# Designing an antibody Fv against a rubrerythrin-domain protein

The site is a largely helical surface where acidic and basic side chains crowd around a few hydrophobic ones. A binder has to cover the nonpolar patches while accommodating charges of both signs. The target is a rubrerythrin diiron-binding domain-containing protein from Nitrosopumilales.

Target sequence: MPERTLGDNPYNVVHQLTKTLEFLSRVDKYIEDAAKTNNAKFEEMWKIIKTDREKHASLLKEFLVTEMKENRF

Starting Fv: VH: QVQLVQSGAEVKKPGASVKVSCKASGYTFLRHSVHWVRQAPGQGLEWMGEIFPGLNSTNYNEKFKSRVTMTRDTSTSTVYMELSSLRSEDTAVYYCARYDVFTTLDLWGQGTTVTVSS VL: DIQMTQSPSSLSASVGDRVTITCRASQGVDDDLAWYQQKPGKAPKLLIYSADSLHTGVPSRFSGSGSGTDFTFTISSLQPEDIATYYCQQYLLRPLTFGQGTKLEIK

Here is the predicted structure of the unmutated complex.
């Protein structure tokens, strides 16, 4: 039987990293749209969300590196 | 202990610049804007602007935009407000305050007195 | 810019009195209205946010009401430690703006 291209854990890491980066590619537009309302609360809420997702991307990247070093990637 | 601690009093001549520091502790520095509010002697409160440390992004009151710069140092959890081309009417107590999206300015520094005199 | 007008500018009252301060916005601010207490030589202290929500640790004799353009701050029974200047502040739109303040004294 052919082996799957990725095991479940490395697949989940790649999948979530990709989704996080897709969001980060859009979030500056969301911040810009909130800024146009001149409402500090809405703009700050998006800035908080972006900041957290940048941390998530860094964590998922570290997971990816670990899976590669252990030859599970 | 959740707090904002500001740098000490400053005496400046007209035309000089002042840079006030505001060190945060006890909360997640990168997730809250820090706002700057000043108060001239015997006067009310005036909003100068804000910095969001997590993204190093700023919004300034148009009144100050040409003279104010806000920066941060994430390694020390410190924000700075620099006001240039000082005039006697810039004599005031300068406060930093943490912004919270639910409660607004809910944590204030002790204030920094800046005196501008010839 | 949204201008905030407080009334009165100063007020004398006796211990135990009900004290009322009003704040009017030049345009609607929904309920994005806060009240601060400032004692001489001290930073402002948040008392009320969202027009009527009491901040943590604030005594229940303080209350707020209103929405849109007209807001009221009330001390139900004035205490000696309530001597201060009180400020309203809107936070719907930048620039964030404060009322001129109401200086409260005990007679």
């Amino acid at each position: 039987m052919p082996e799957r291209t990725l095991g479940d854990n490395p697949y989940n890491v790649v999948h979530q990293l990709t989704k996080t980066l897709e969001f980060l590619s859009r979030v500056d537009k969301y911040i810009e749209d909130a800024a146009k309302t001149n409402n500090a609360k809405f703009e700050e809420m998006w800035k908080i969300i972006k900041t957290d997702r940048e941390k998530h991307a860094s964590l998922l990247k570290e997971f990816l590196v670990t899976e590669m070093k252990e030859n599970r990637f | 202990q959740v707090q904002l601690v500001q740098s000490g009093a400053e005496v400046k001549k007209p035309g000089a610049s002042v840079k006030v520091s505001c060190k945060a502790s006890g909360y997640t520095f990168l997730r809250h804007s820090v706002h700057w509010v000043r108060q001239a002697p015997g006067q009310g409160l005036e909003w100068m602007g804000e910095i969001f440390p997590g993204l190093n992004s700023t919004n300034y009151n148009e009144k100050f935009k040409s003279r104010v710069t806000m920066t941060r140092d994430t390694s020390t959890s410190t924000v700075y407000m620099e006001l240039s081309s000082l005039r006697s009417e810039d004599t005031a107590v300068y406060y930093c305050a943490r912004y919270d999206v639910f409660t607004t300015l809910d944590l204030w520094g002790q204030g920094t007195t800046v005196t501008v005199s010839s | 810019d949204i201008q905030m007008t407080q009334s009165p500018s100063s007020l004398s009252a006796s211990v135990g009195d009900r004290v009322t301060i009003t704040c009017r916005a030049s345009q609607g601010v929904d309920d994005d209205l806060a009240w601060y207490q400032q004692k001489p030589g001290k930073a402002p202290k948040l008392l009320i946010y969202s027009a009527d929500s009491l901040h943590t640790g604030v005594p229940s004799r303080f209350s707020g009401s209103g929405s849109g353009t007209d807001f009221t701050f009330t001390i139900s029974s004035l205490q000696p430690e309530d001597i201060a200047t009180y400020y309203c502040q809107q936070y719907l739109l930048r620039p964030l703006t404060f009322g001129q303040g109401t200086k409260l004294e005990i007679k």

Every structure and binding verdict here comes from computation, not experiment. Numbering is sequential along each chain, and each design is built on and compared with the running best, initially the starting Fv.

## Heavy-chain Arg31Lys, Leu55Phe and Ser57Gly

According to the structural model, these edits sharply decrease binding. Beforehand, Arg31 in CDR-H1 forms a salt bridge with target Asp52. In CDR-H2, Leu55 rests on target Lys47 and Lys50, and Ser57 hydrogen-bonds to that same Lys47. Glycine cannot supply the hydroxyl, but without a reliable pose the cause stays uncertain.

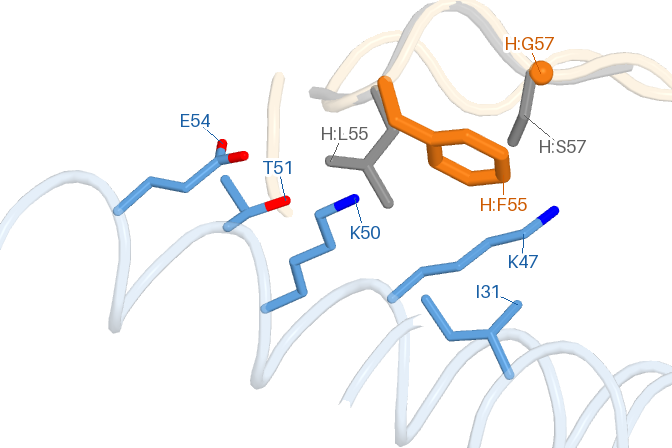
Heavy-chain Leu55Phe and Ser57Gly are overlaid on the earlier pose, with old side chains gray, new ones orange, and target residues, including Lys47 and Lys50, blue. Here and below, any dashes link polar atoms that lie close in one sampled model; a bond that most other predictions lack is treated as absent in the text.

## Heavy-chain Glu50Met and Val101Trp

This variant's predicted grip is far looser than before. Methionine removes a CDR-H2 acid lying near target Glu44, while tryptophan replaces the CDR-H3 valine touching target Glu44 and Met45. The indole may be too bulky, though no dependable pose emerges to show it.

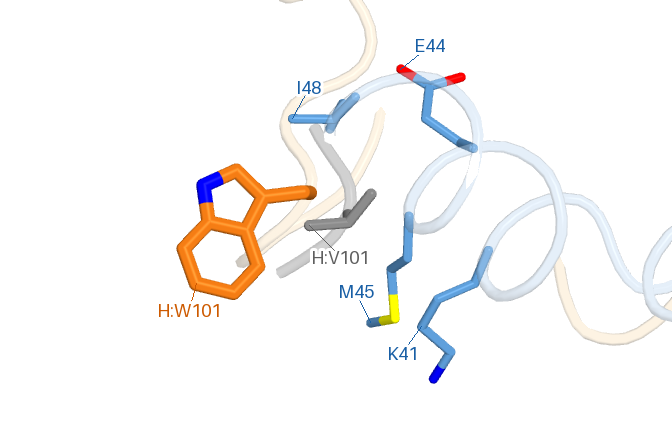
Heavy-chain Val101Trp is overlaid on the earlier pose beside target Glu44, Met45 and Ile48.

## Heavy-chain Arg31Lys, Phe52Tyr and Gly54Tyr

Predicted binding goes down steeply here. In CDR-H2, Phe52 originally lies across target Glu44, Lys47 and Ile48, and Gly54 grazes target Thr51. Added bulk could crowd the helix, and lysine could weaken the bridge to target Asp52, but the model cannot place this variant confidently.

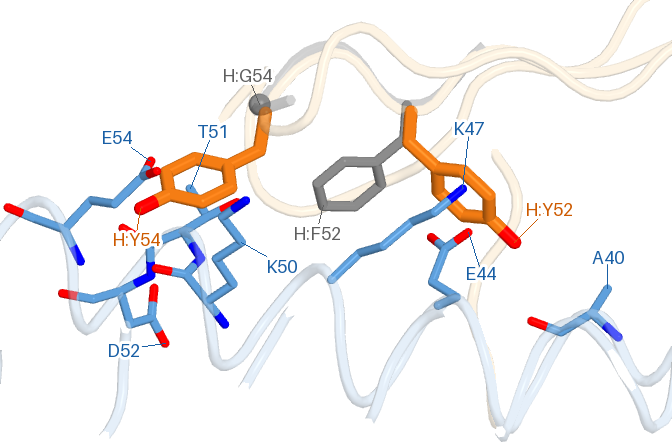
Heavy-chain Phe52Tyr and Gly54Tyr are overlaid on the earlier pose near target Glu44, Lys47 and Thr51.

## Heavy-chain Arg31Gly and Phe52Glu, light-chain Arg94Pro

From what the model says, this combination likely diminishes binding greatly, and its pose is unresolved. It removes the arginine paired with target Asp52 and puts an acid where a ring covered target Ile48. Proline also lacks a backbone NH, at a CDR-L3 position that hydrogen-bonds to target Asn38.

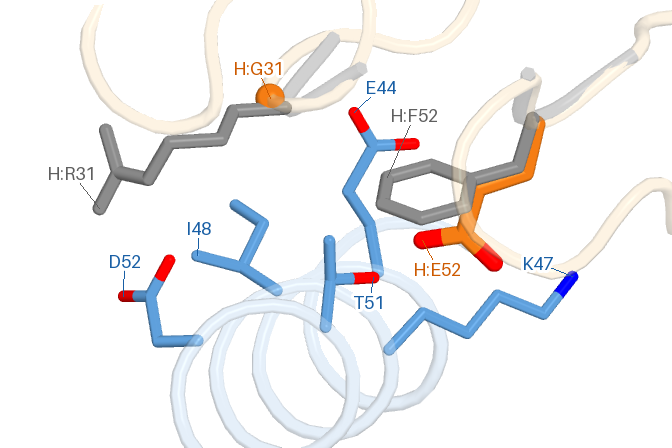
Heavy-chain Phe52Glu and Arg31Gly are overlaid on the earlier pose near target Glu44, Ile48 and Asp52.

## Heavy-chain Asn59Lys and Val101Ile, light-chain Arg94Phe

The predicted outcome is a gain in binding. Lys59 in CDR-H2 turns a hydrogen bond with target Glu43 into a salt bridge. Phe94 gives up arginine's bridge to that glutamate but sheds a like charge near target Lys47, keeping its contacts with target Asn38 and Ala40. Ile101 reaches target Ile48 instead of Met45, and light-chain Leu92 shifts its backbone bond from target Asn39 to Ala40.

Glu43 thus changes partners, plausibly with less repulsion. All three edits enter the running best, their shares unknown.

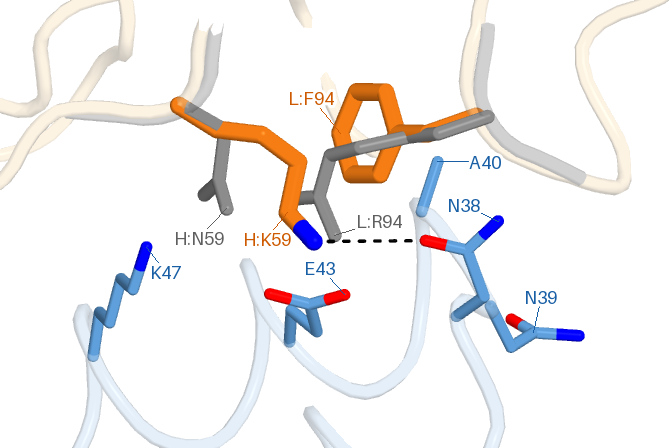
Light-chain Arg94Phe and heavy-chain Asn59Lys appear with target Asn38, Ala40, Glu43 and Lys47.

## Heavy-chain Glu50Leu and Ser57Glu

According to the model, this pair increases binding. Glu50 had been bridging to target Lys47 while sitting near target Glu44; leucine makes no lasting contact. Glu57 replaces serine's hydrogen bond to that lysine with packing and a salt bridge. Moving the acid probably keeps the attraction without the repulsion. Both edits carry forward.

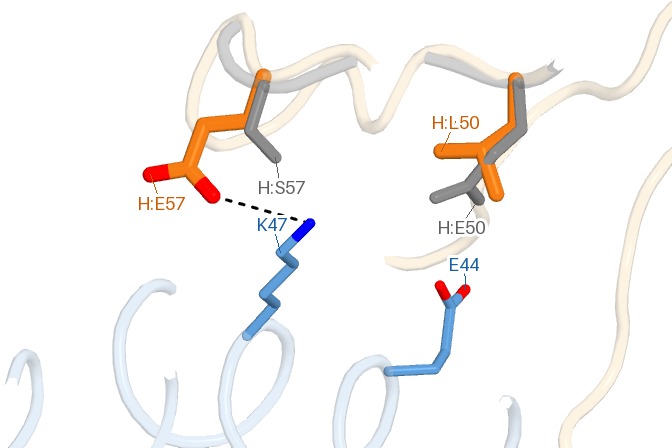
Heavy-chain Ser57Glu and Glu50Leu appear with target Glu44 and Lys47.

## Light-chain Leu92Asp, Leu93Glu and Phe94Arg

The modelled grip is much looser than before. Arg94 regains its bridge to target Glu43, and Glu93 hydrogen-bonds to target Asn38 where leucine packed. However, position 92 loses its backbone bond to target Ala40, and position 94 its hold on target Asn38 and Ala40. The new polar contacts apparently cannot replace a well-seated CDR-L3 backbone.

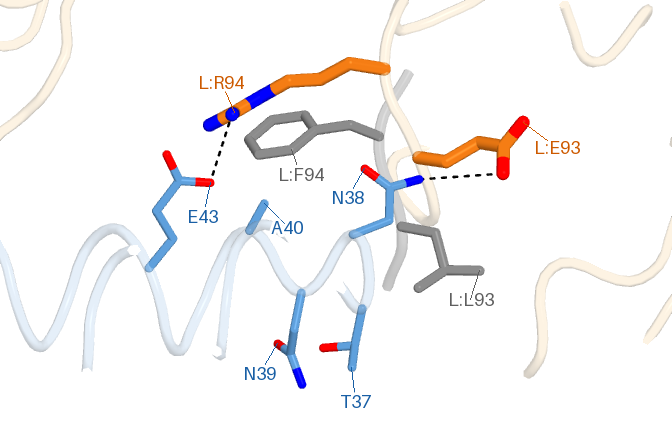
Light-chain Phe94Arg and Leu93Glu appear with target Asn38, Ala40 and Glu43.

## Heavy-chain Phe52Tyr and Ile101Val, light-chain Leu93Ile

Computed binding falls a long way. Tyr52 still touches target Glu44 and Lys47 but leaves Ile48, and Val101 trades target Glu44 and Ile48 for Met45. Ile93 meets target Asn38 as leucine did. Uncovering Ile48 from both sides is a plausible cause.

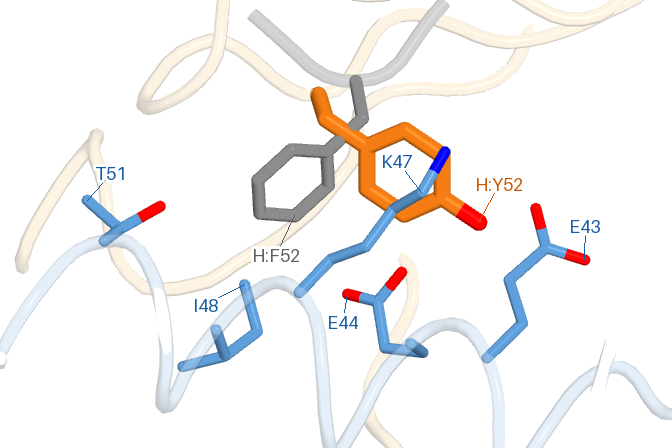
Heavy-chain Phe52Tyr appears with target Glu44, Lys47 and Ile48.

## Heavy-chain Leu30Ile, light-chain Leu93Lys and Phe94Tyr

From what the model says, these edits likely enhance binding. Ile30 in CDR-H1 settles against target Thr51, which leucine only brushed. Lys93 keeps the packing on target Asn38 and adds a hydrogen bond to the target's Thr37 backbone. Tyr94 stays on target Ala40 but loses its backbone-to-backbone bond with Asn38, while light-chain Tyr91 gains contact with target Lys41. Closer fit at the edges may explain the gain, and this becomes the running best.

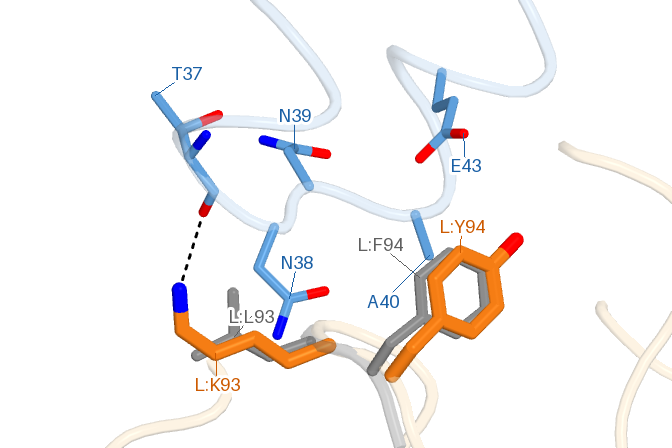
Light-chain Phe94Tyr and Leu93Lys appear with target Thr37, Asn38 and Ala40.

## Heavy-chain Leu55Tyr and Lys59Arg, light-chain Tyr91Glu

The predicted outcome is a large loss of binding. Tyr55 retains leucine's contacts. Arg59 keeps the bridge to target Glu43 and adds hydrogen bonds to target Ala35 and Asn38, and Glu91 swaps packing on target Lys41 for a salt bridge. Elsewhere, heavy-chain Glu57 nears target Glu43, light-chain Asp32 stops packing on target Lys41, and light-chain Lys93 releases target Thr37. These costs may contribute, but the contacts do not clearly explain so large a drop.

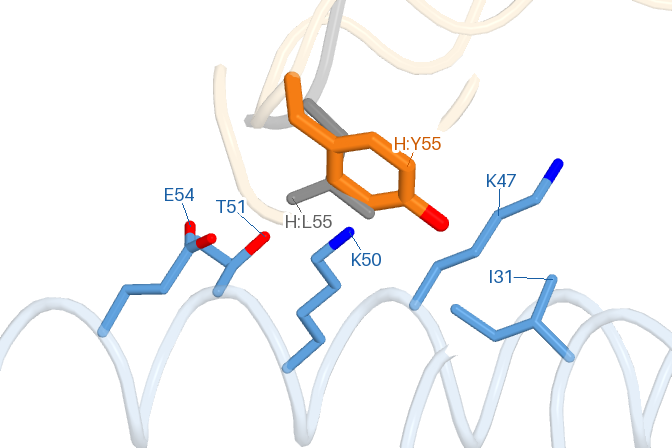
Heavy-chain Leu55Tyr appears with target Lys47, Lys50 and Thr51.

## Heavy-chain Phe52Ile, Gly54Leu and Lys59Asn

According to the model, this set severely decreases binding, with no trustworthy pose. It removes the ring over target Ile48 and the charge paired with target Glu43, and adds bulk near target Thr51 and Glu54. Any of these could be responsible.

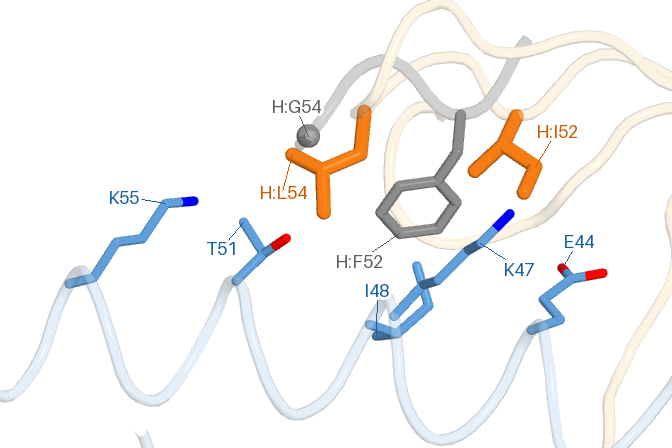
Heavy-chain Phe52Ile and Gly54Leu appear with target Lys47, Ile48 and Thr51.

## Heavy-chain His32Arg, Ser33Lys and Phe52Lys

The expected grip is far looser than before, and the pose is uncertain. In CDR-H1, His32 only skims target Glu44, whereas Ser33 hydrogen-bonds to it through backbone and side chain. Positive charges might seem to suit that glutamate, but these long residues probably fit poorly, and Lys52 would face target Lys47.

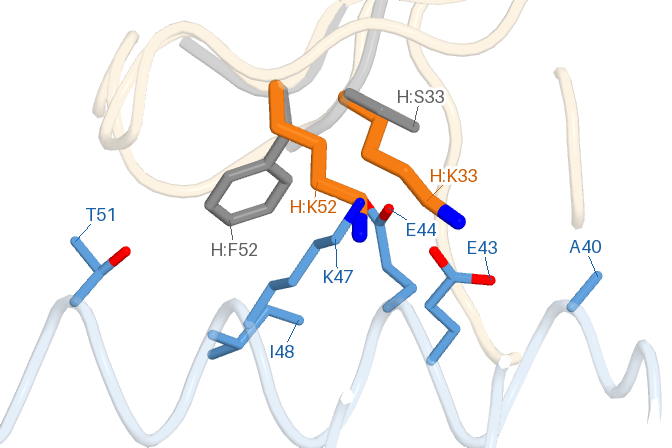
Heavy-chain Phe52Lys and Ser33Lys are overlaid on the earlier pose near target Glu44, Lys47 and Ile48.

## Heavy-chain Ser33Gly and Phe52Met, light-chain Tyr94Asp

Predicted binding drops heavily, without a settled pose. The edits remove the hydroxyl bonded to target Glu44 and the aromatic residues against target Ile48 and Ala40. A flexible methionine and a short acid presumably cover those surfaces less well.

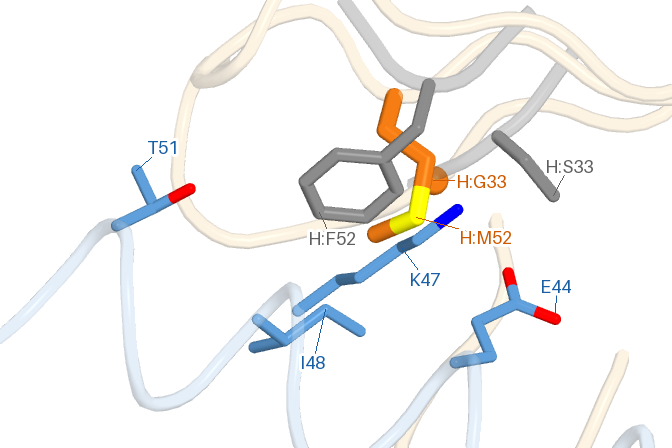
Heavy-chain Phe52Met and Ser33Gly appear with target Glu44, Lys47 and Ile48.

## Heavy-chain Ser33Met and Phe52Tyr, light-chain Tyr91Gly

The model suggests that these edits greatly diminish binding. Met33 packs against target Glu44, Lys47 and Ile48 but forfeits serine's hydrogen bonds. Tyr52 leaves target Glu44 and bonds to Thr51, while Gly91 abandons target Lys41. Heavy-chain Tyr99 and light-chain Tyr94 pick up hydrogen bonds to target Glu44, apparently too little compensation.

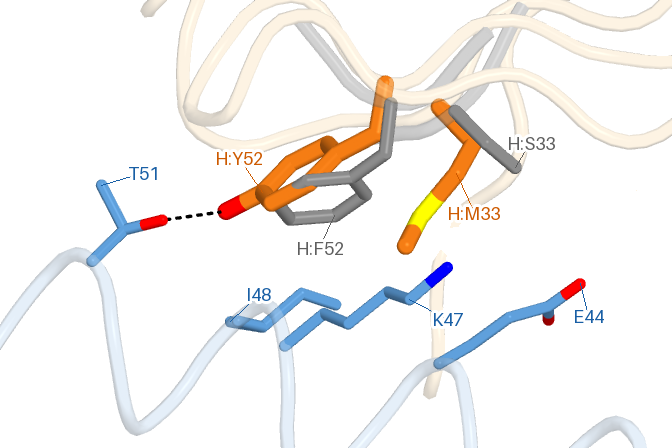
Heavy-chain Phe52Tyr and Ser33Met appear with target Glu44, Ile48 and Thr51.

## Heavy-chain Phe52Leu and Leu55His, light-chain Lys93Leu

The computed outcome is a major loss of binding. Leu52 is smaller than the ring it replaces, His55 brings polarity to the contact with target Lys47 and Lys50, and Leu93 has no amine to offer target Thr37. With no credible pose, these explanations remain tentative.

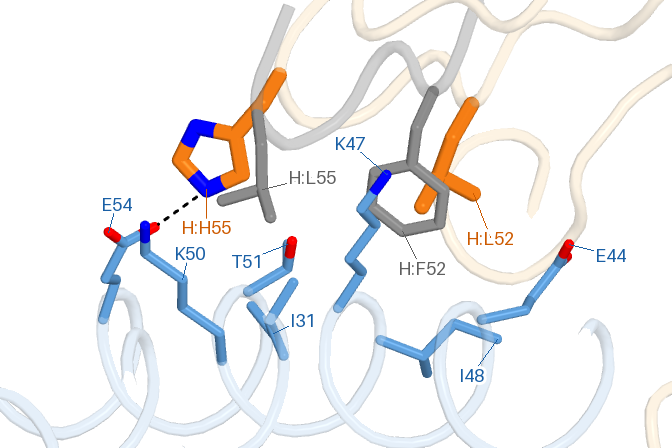
Heavy-chain Leu55His and Phe52Leu appear with target Lys47, Ile48 and Lys50.

## The overall best design

The best design carries heavy-chain Leu30Ile, Glu50Leu, Ser57Glu, Asn59Lys and Val101Ile, with light-chain Leu93Lys and Arg94Tyr. It is predicted to bind far better than the start, with moderate confidence in its interface.

Final Fv: VH: QVQLVQSGAEVKKPGASVKVSCKASGYTFIRHSVHWVRQAPGQGLEWMGLIFPGLNETKYNEKFKSRVTMTRDTSTSTVYMELSSLRSEDTAVYYCARYDIFTTLDLWGQGTTVTVSS VL: DIQMTQSPSSLSASVGDRVTITCRASQGVDDDLAWYQQKPGKAPKLLIYSADSLHTGVPSRFSGSGSGTDFTFTISSLQPEDIATYYCQQYLKYPLTFGQGTKLEIK

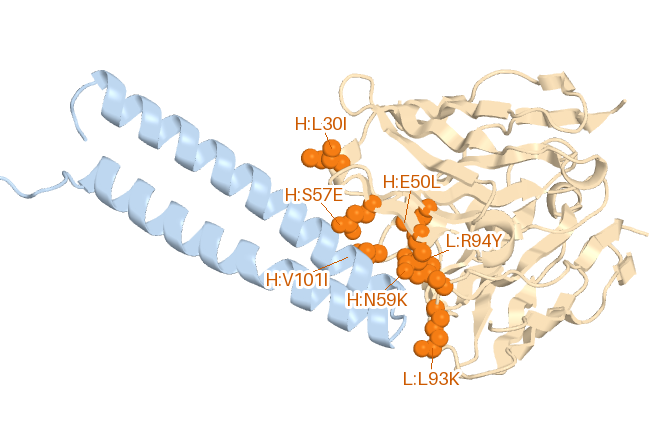
The whole final complex shows the target in pale blue, the binder in pale orange, and side chains differing from the start as orange spheres.

## What this target wants

The predictions favor a heavy-chain core around target Glu44 and Ile48: a small hydrogen-bonding Ser33, aromatic Phe52 and Tyr99, and branched Ile101. Heavy-chain Ile30 and Leu55 extend the packing to target Thr51, Lys47 and Lys50. Every design replacing Phe52 or Ser33 fares much worse, though always with other edits present.

Around that core, they favor matched charges: heavy-chain Arg31 with target Asp52, Glu57 with target Lys47, Lys59 with target Glu43, and light-chain Asp32 in CDR-L1 with target Lys41. In CDR-L3, they favor backbone bonds from positions 92 and 94 to target Ala40 and Asn38, aromatics at 91 and 94, and lysine at 93.

They disfavor an acid beside target Glu44, a base beside target Lys47, bulk at heavy-chain 33 or 54, and new salt bridges gained at the expense of packing or backbone bonds.